# Reviewing minibinder mutations against a bacterial carbonic anhydrase

The binder covers a largely helical patch of a bacterial carbonic anhydrase, where exposed leucine, valine and glycine sit among glutamates and other polar residues. Every structure and binding outcome here is computed, and none has been measured.

Target: MISATEALQKLVDGNRRFVAGETHCAPLEVQAHRAALVEGQKPFAVILSCSDSRAPTEVIFDQGLGALFVVRVAGNIAAASQIGSVEYAVENLGAQLVVVMGHTSCGAVAAAIAQIKDGAEIASPHLRSVVDQIRPVVDADSPADAVRANVRHSVQVLQTESLVLQGHSEEGGLKIVGAEYSLGTGEVRFL

Starting binder, 83 residues: DDDLDDEELRRKLREALDALRYYASKMRRILEKGGGDLSEEDLEKFRRYARQFFFIESKLRRFVERHFDEPARIAIYLIMANI

Here is the predicted structure of the unmutated complex.
């Protein structure tokens, strides 16, 4: 079992390799590792991130199969199903680090800003449920801050809305942190 | 912690009770599996589940004292005692 601190260092190091173009994953190694994972998984971290196709978690952190438990949703929001997915990884798989990762130029954050500024219509109650999680915590006049505010909000939701996660934080070694991935540089800034 | 409406109170109560039942069940299964001889691994798991259980119990007791009157408190404590 890897500590939250060790897990964080592995993510930082992996992102450094990604930015430098020095990634380690090879196709043959992946196939052999796949077979070894049939009996189960032991991810060292949970990533709750946006579904944006430009922000794939394993690539950004240069991690192979089984390394990360990944929960992706538009706008990296923490609704009931995301909270439950994070709980599963922490409670049942022993992950000690949860990273909520937003990214620059997030479409879901932009949609929330447009609704605030222009009263933009939203096509359905399902899409609205995503935007409504973001809208209350973003400042439409500071779009860069809005991405980070949304990340911090999802961190806070995980910290306050789950007794299971709270217990692991207070009585175990669980850490829940925020991060922002730059589409422009490839760097992940931990908040 | 601000005032909660009735729906939110019921939701939080249910969530806490569900978690207590879960951890109690996990601890019970360890004791039944071991038949009196617990491995060090099983004992460590039991301790982890116990820490989670008592963390949640403590929070639930404070929540109940803050938000419910005496008749409701007694009913909730009876439910907790049967876990």

The patch includes target E91 and a helix running through L163, G167 and E171. The binder meets it with its first two helices. Each mutant is made from the current lead and compared with it, beginning with the starting design.

## K to R at position 26

Changing K to R at position 26 is predicted to leave binding about the same. Neither side chain on helix 1 keeps hold of the target, and the positive charge is conserved. The lead keeps K26.

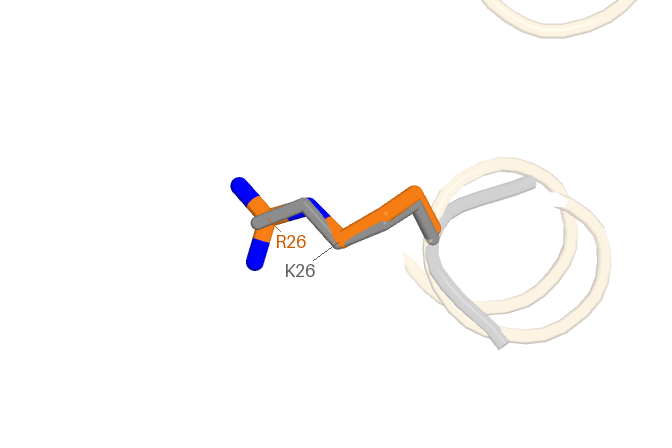
K to R at position 26 has no target residue near enough to draw; close-ups show old side chains in gray, new ones in orange and target residues in blue. Each close-up shows one of several predicted models, with close polar atoms joined by dashes; a bond that most other predictions lack is treated as absent in the text.

## Y to R at position 22

Y to R at position 22 is predicted to diminish binding. The helix 1 tyrosine lies against target E91 and hydrogen-bonds to it, while the mutant cannot be placed reliably. Arginine could in principle pair with glutamate, so the ring's shape may matter more than charge. Y22 stays.

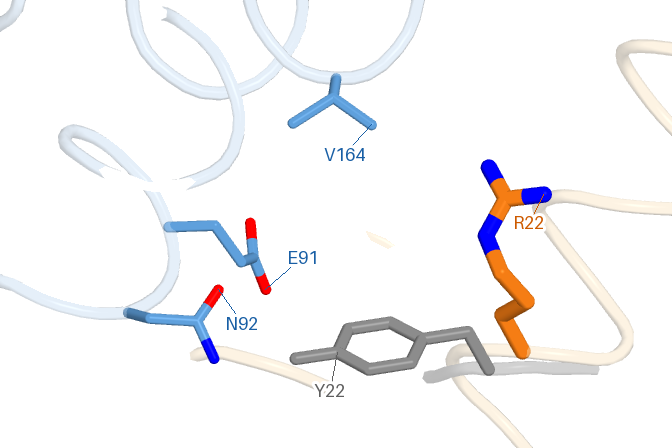
Y to R at position 22, with target E91, N92 and V164.

## R to V at position 11

With R to V at position 11, predicted binding hardly changes. Valine gives up the salt bridge from helix 1 to target E161, suggesting that this ion pair contributes little. The lead is unchanged.

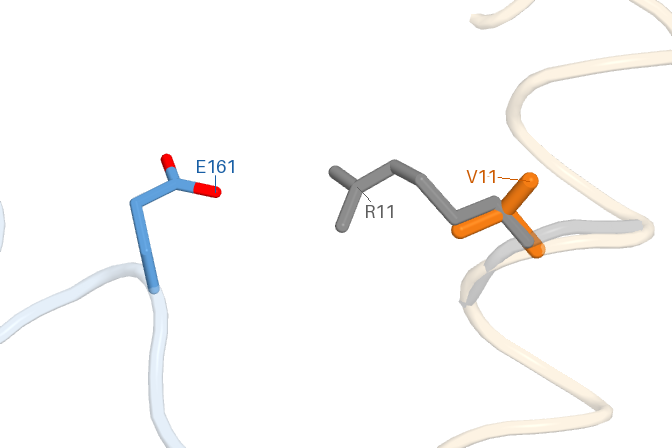
R to V at position 11, with target E161.

## R to E at position 11, A to V at 16, Q to E at 52

Together, R to E at position 11, A to V at 16 and Q to E at 52 are predicted to diminish binding greatly. In the lead, R11 pairs with target E161, A16 grazes target L163, and Q52 on helix 2 rests on target G167 and H168. The mutant has no dependable placement and is dropped. Added negative charge near an acidic surface is a plausible cause, but no mutation can be singled out.

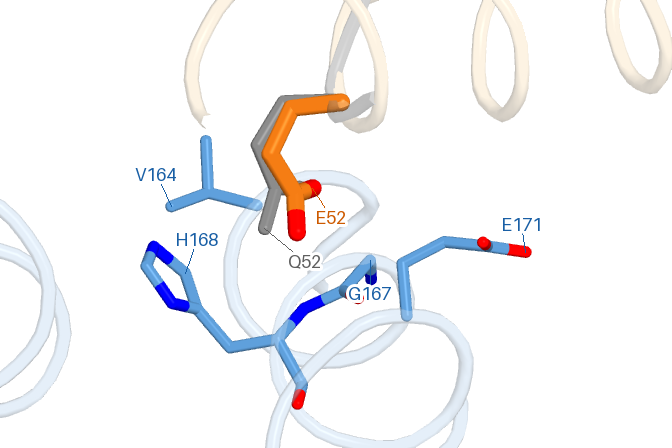
Q to E at position 52, overlaid on the earlier design's pose, with target V164, G167, H168 and E171.

## F to I at position 55

Replacing F with I at position 55 is predicted to diminish binding. The helix 2 ring spans target Q166, G167, E170 and E171. Isoleucine loses Q166, and although binder K59 now leans on that residue and forms a salt bridge with E170, the mutant falls short. A broad ring probably covers this stretch better, and F55 stays.

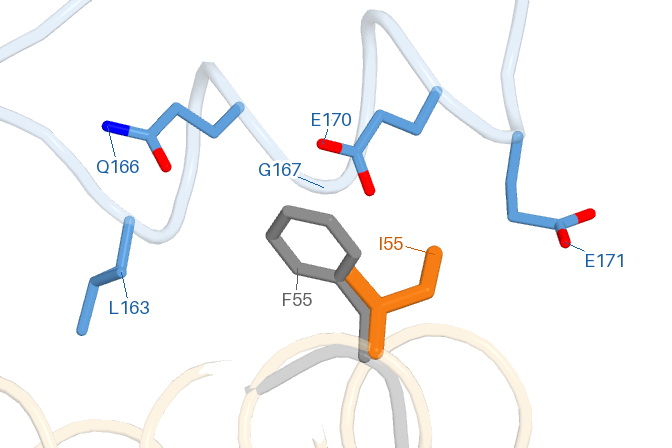
F to I at position 55, with target L163, Q166, G167, E170 and E171.

## A to V at position 19

A to V at position 19 is predicted to boost binding. Alanine on helix 1 makes no lasting contact, whereas valine reaches target L163. The added nonpolar contact appears to outweigh binder R51 coming away from target E171. This mutant becomes the current lead.

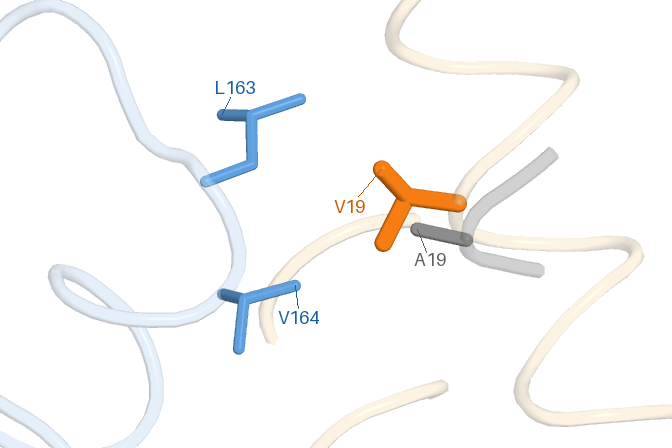
A to V at position 19, with target L163 and V164.

## A to V at position 16

One helical turn earlier, A to V at position 16 is predicted to diminish binding. A glancing touch on target L163 becomes a fuller contact, so the contacts alone do not explain the loss. Crowding is possible, and the lead keeps A16.

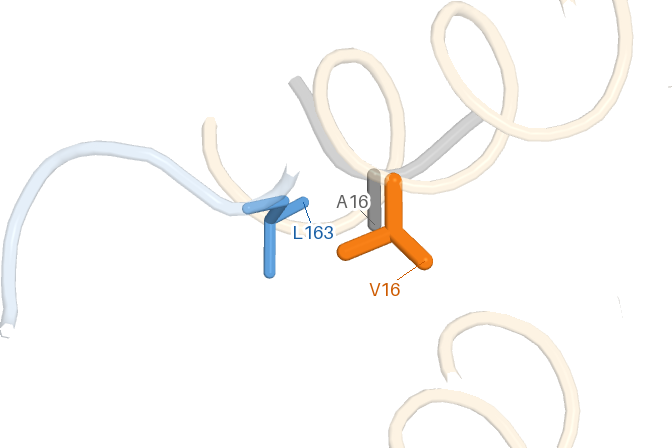
A to V at position 16, with target L163.

## Y to N at positions 22 and 23, Q to N at 52

Combining Y to N at positions 22 and 23 with Q to N at 52 is predicted to diminish binding sharply. In the lead, both tyrosines press against and hydrogen-bond to target E91, while Q52 hydrogen-bonds to the backbone of target G167 and H168. The mutant has no trustworthy pose and is set aside. The shorter asparagines may lack the reach, though their separate effects are unknown.

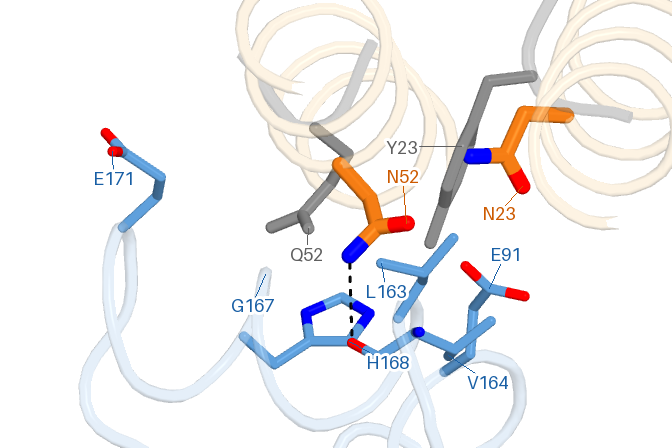
Q to N at position 52 and Y to N at 23, with target E91, L163, V164, G167, H168 and E171.

## R to K at position 11

Predicted binding is essentially unchanged by R to K at position 11. In the current lead, arginine only brushes target E161, and lysine makes no persistent contact. Like the valine result, this points to a peripheral position. R11 remains.

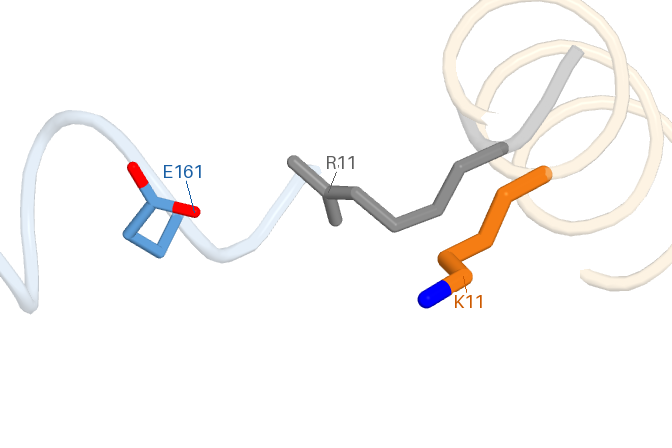
R to K at position 11, with target E161.

## I to V at position 56

Trimming I to V at position 56 has little predicted effect on binding. Both branched side chains reach from helix 2 to target L163, so the extra carbon seems dispensable. The lead retains I56.

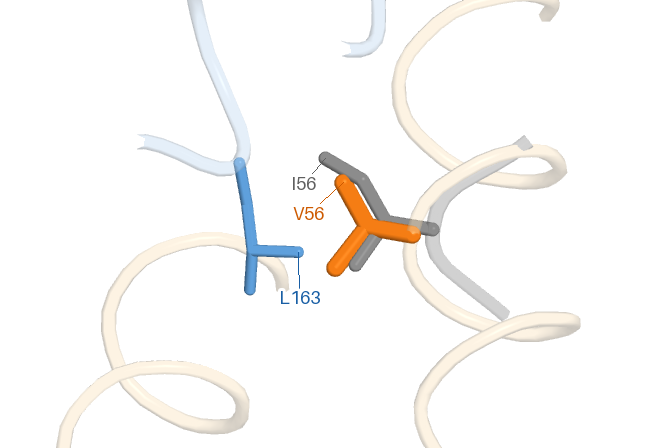
I to V at position 56, with target L163.

## Q to T at position 52

Q to T at position 52 is predicted to diminish binding. Threonine still meets target G167, but loses the contact with H168 and the backbone hydrogen bonds. It is probably too short to cover the site, and is not adopted.

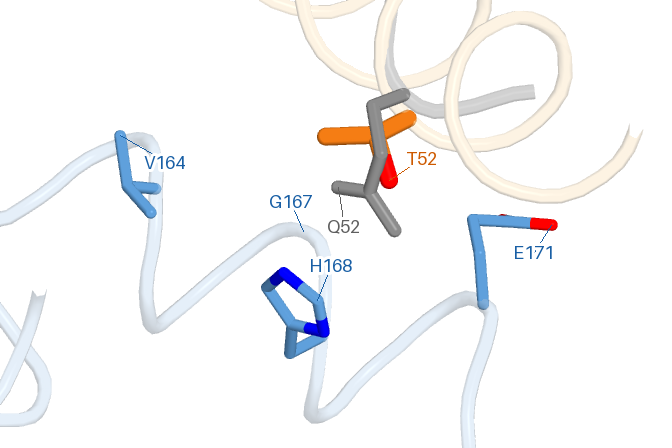
Q to T at position 52, with target V164, G167, H168 and E171.

## R to E at position 29, Q to F at 52, F to R at 55

The combination of R to E at position 29, Q to F at 52 and F to R at 55 is predicted to diminish binding. Position 29 on helix 1 stays clear of the target. F52 covers target G167, H168 and E171 without glutamine's hydrogen bonds. R55 forms salt bridges with target E170 and E171 but leaves Q166 and G167, while binder K59 trades target L163 for a salt bridge with E170. Exposed ion pairs may be poor compensation for lost packing, though the causes cannot be separated. The lead stands.

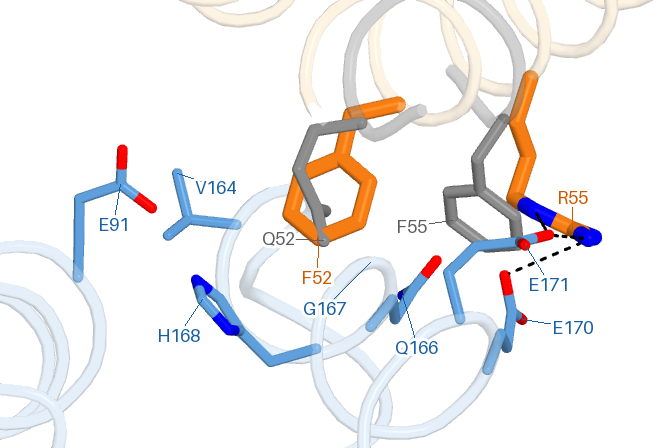
F to R at position 55 and Q to F at 52, with target E91, V164, Q166, G167, H168, E170 and E171.

## K to L at position 59

For K to L at position 59, predicted binding holds about level. The helix 2 lysine lies along target L163 and hydrogen-bonds to Q166, while leucine only skims both. Those interactions appear to add little, and K59 is kept.

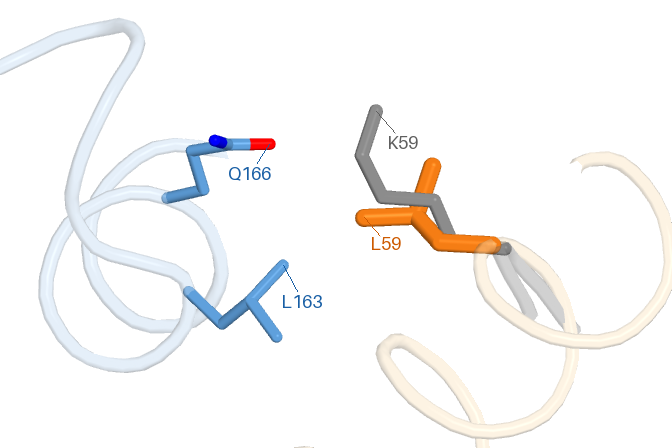
K to L at position 59, with target L163 and Q166.

## Q to I at position 52

Changing Q to I at position 52 is predicted to boost binding. Isoleucine gives up the backbone hydrogen bonds but, unlike threonine, covers both target G167 and H168. Binder R51 also returns to target E171 and hydrogen-bonds to its backbone. Glycine leaves the helix surface open, which may suit a nonpolar side chain of this size. The mutant becomes the current lead, carrying V19 and I52.

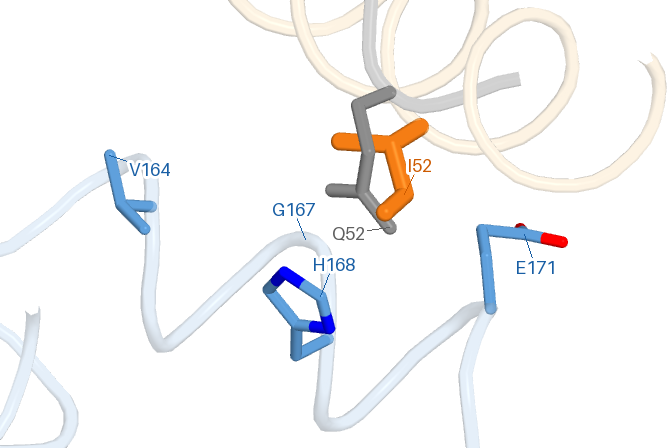
Q to I at position 52, with target V164, G167, H168 and E171.

## I to S at position 52, F to H at 55, I to F at 56

I to S at position 52, F to H at 55 and I to F at 56 are jointly predicted to diminish binding severely. The original residues cover the target helix from L163 to E171, and the mutant yields no credible pose. Lost nonpolar surface at 52 and 55, or excess bulk at 56, could each contribute. None is carried forward.

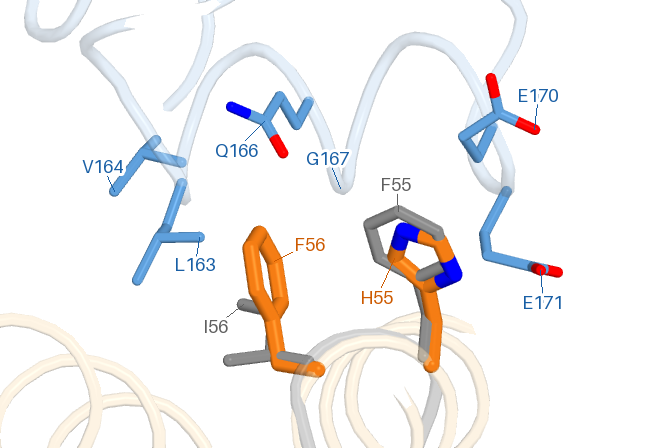
F to H at position 55 and I to F at 56, overlaid on the earlier design's pose, with target L163, V164, Q166, G167, E170 and E171.

## D to S at position 5, E to A at 7, R to L at 48

Made together, D to S at position 5, E to A at 7 and R to L at 48 are predicted to boost binding. Positions 5, in a loop, and 7, on helix 1, stay off the target. On helix 2, R48 grazes target M1, whereas L48 lightly meets target H168, E171 and G172. Such faint contacts do not explain the gain, and no single mutation can take credit. All three enter the current lead.

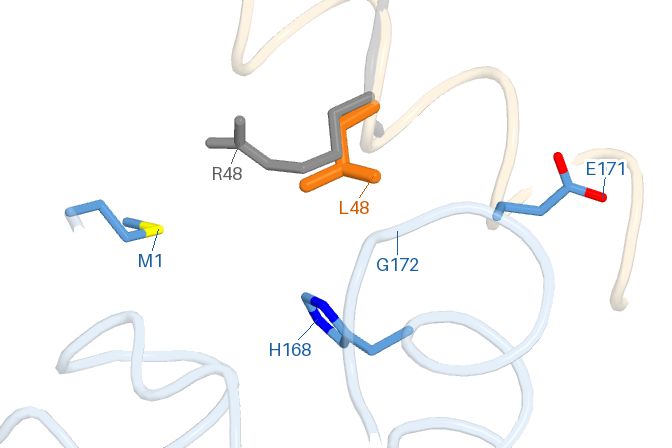
R to L at position 48, with target M1, H168, E171 and G172.

## I to K at position 52

A large drop in predicted binding follows I to K at position 52. Lysine keeps isoleucine's contacts with target G167 and H168, reaches E171, hydrogen-bonds to H168 and forms a salt bridge with E91. Binder V19 also gains target V164. These additions do not account for the drop, but burying a charge may cost more than they return. I52 stays.

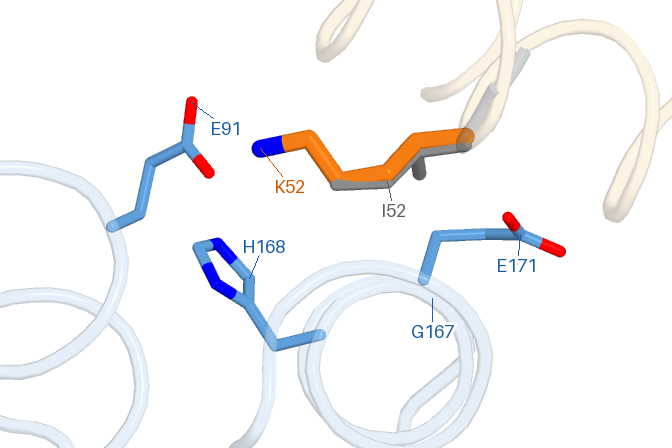
I to K at position 52, with target E91, G167, H168 and E171.

## The final design

The best design carries S5, A7, V19, L48 and I52. It is predicted to bind far better than the start, with a confidently modelled interface.

Final binder: DDDLSDAELRRKLREALDVLRYYASKMRRILEKGGGDLSEEDLEKFRLYARIFFFIESKLRRFVERHFDEPARIAIYLIMANI

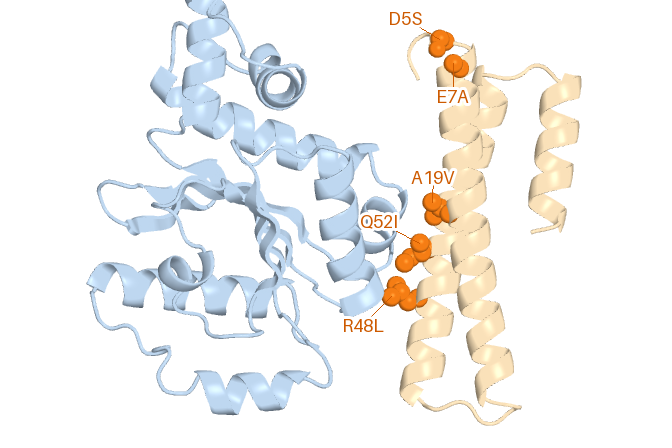
The final complex, with the target in pale blue, the binder in pale orange and side chains that differ from the start as orange spheres.

## What this target wants

The predictions favor nonpolar cover along the target helix. That means valine at binder position 19 and isoleucine or valine at 56 against target L163, isoleucine at 52 over G167 and H168, and phenylalanine at 55 across Q166, G167, E170 and E171. Binder Y22 and Y23 supply rings and hydrogen bonds to target E91, though only Y22 is tested alone. Binder R51 adds a salt bridge and a backbone hydrogen bond to target E171. Positions 11, 26 and 59 tolerate the substitutions tried.

The predictions disfavor valine at binder position 16, arginine at 22, threonine or lysine at 52, and isoleucine at 55. Although the patch is acidic, they give no support to trading well-fitted uncharged side chains for salt bridges.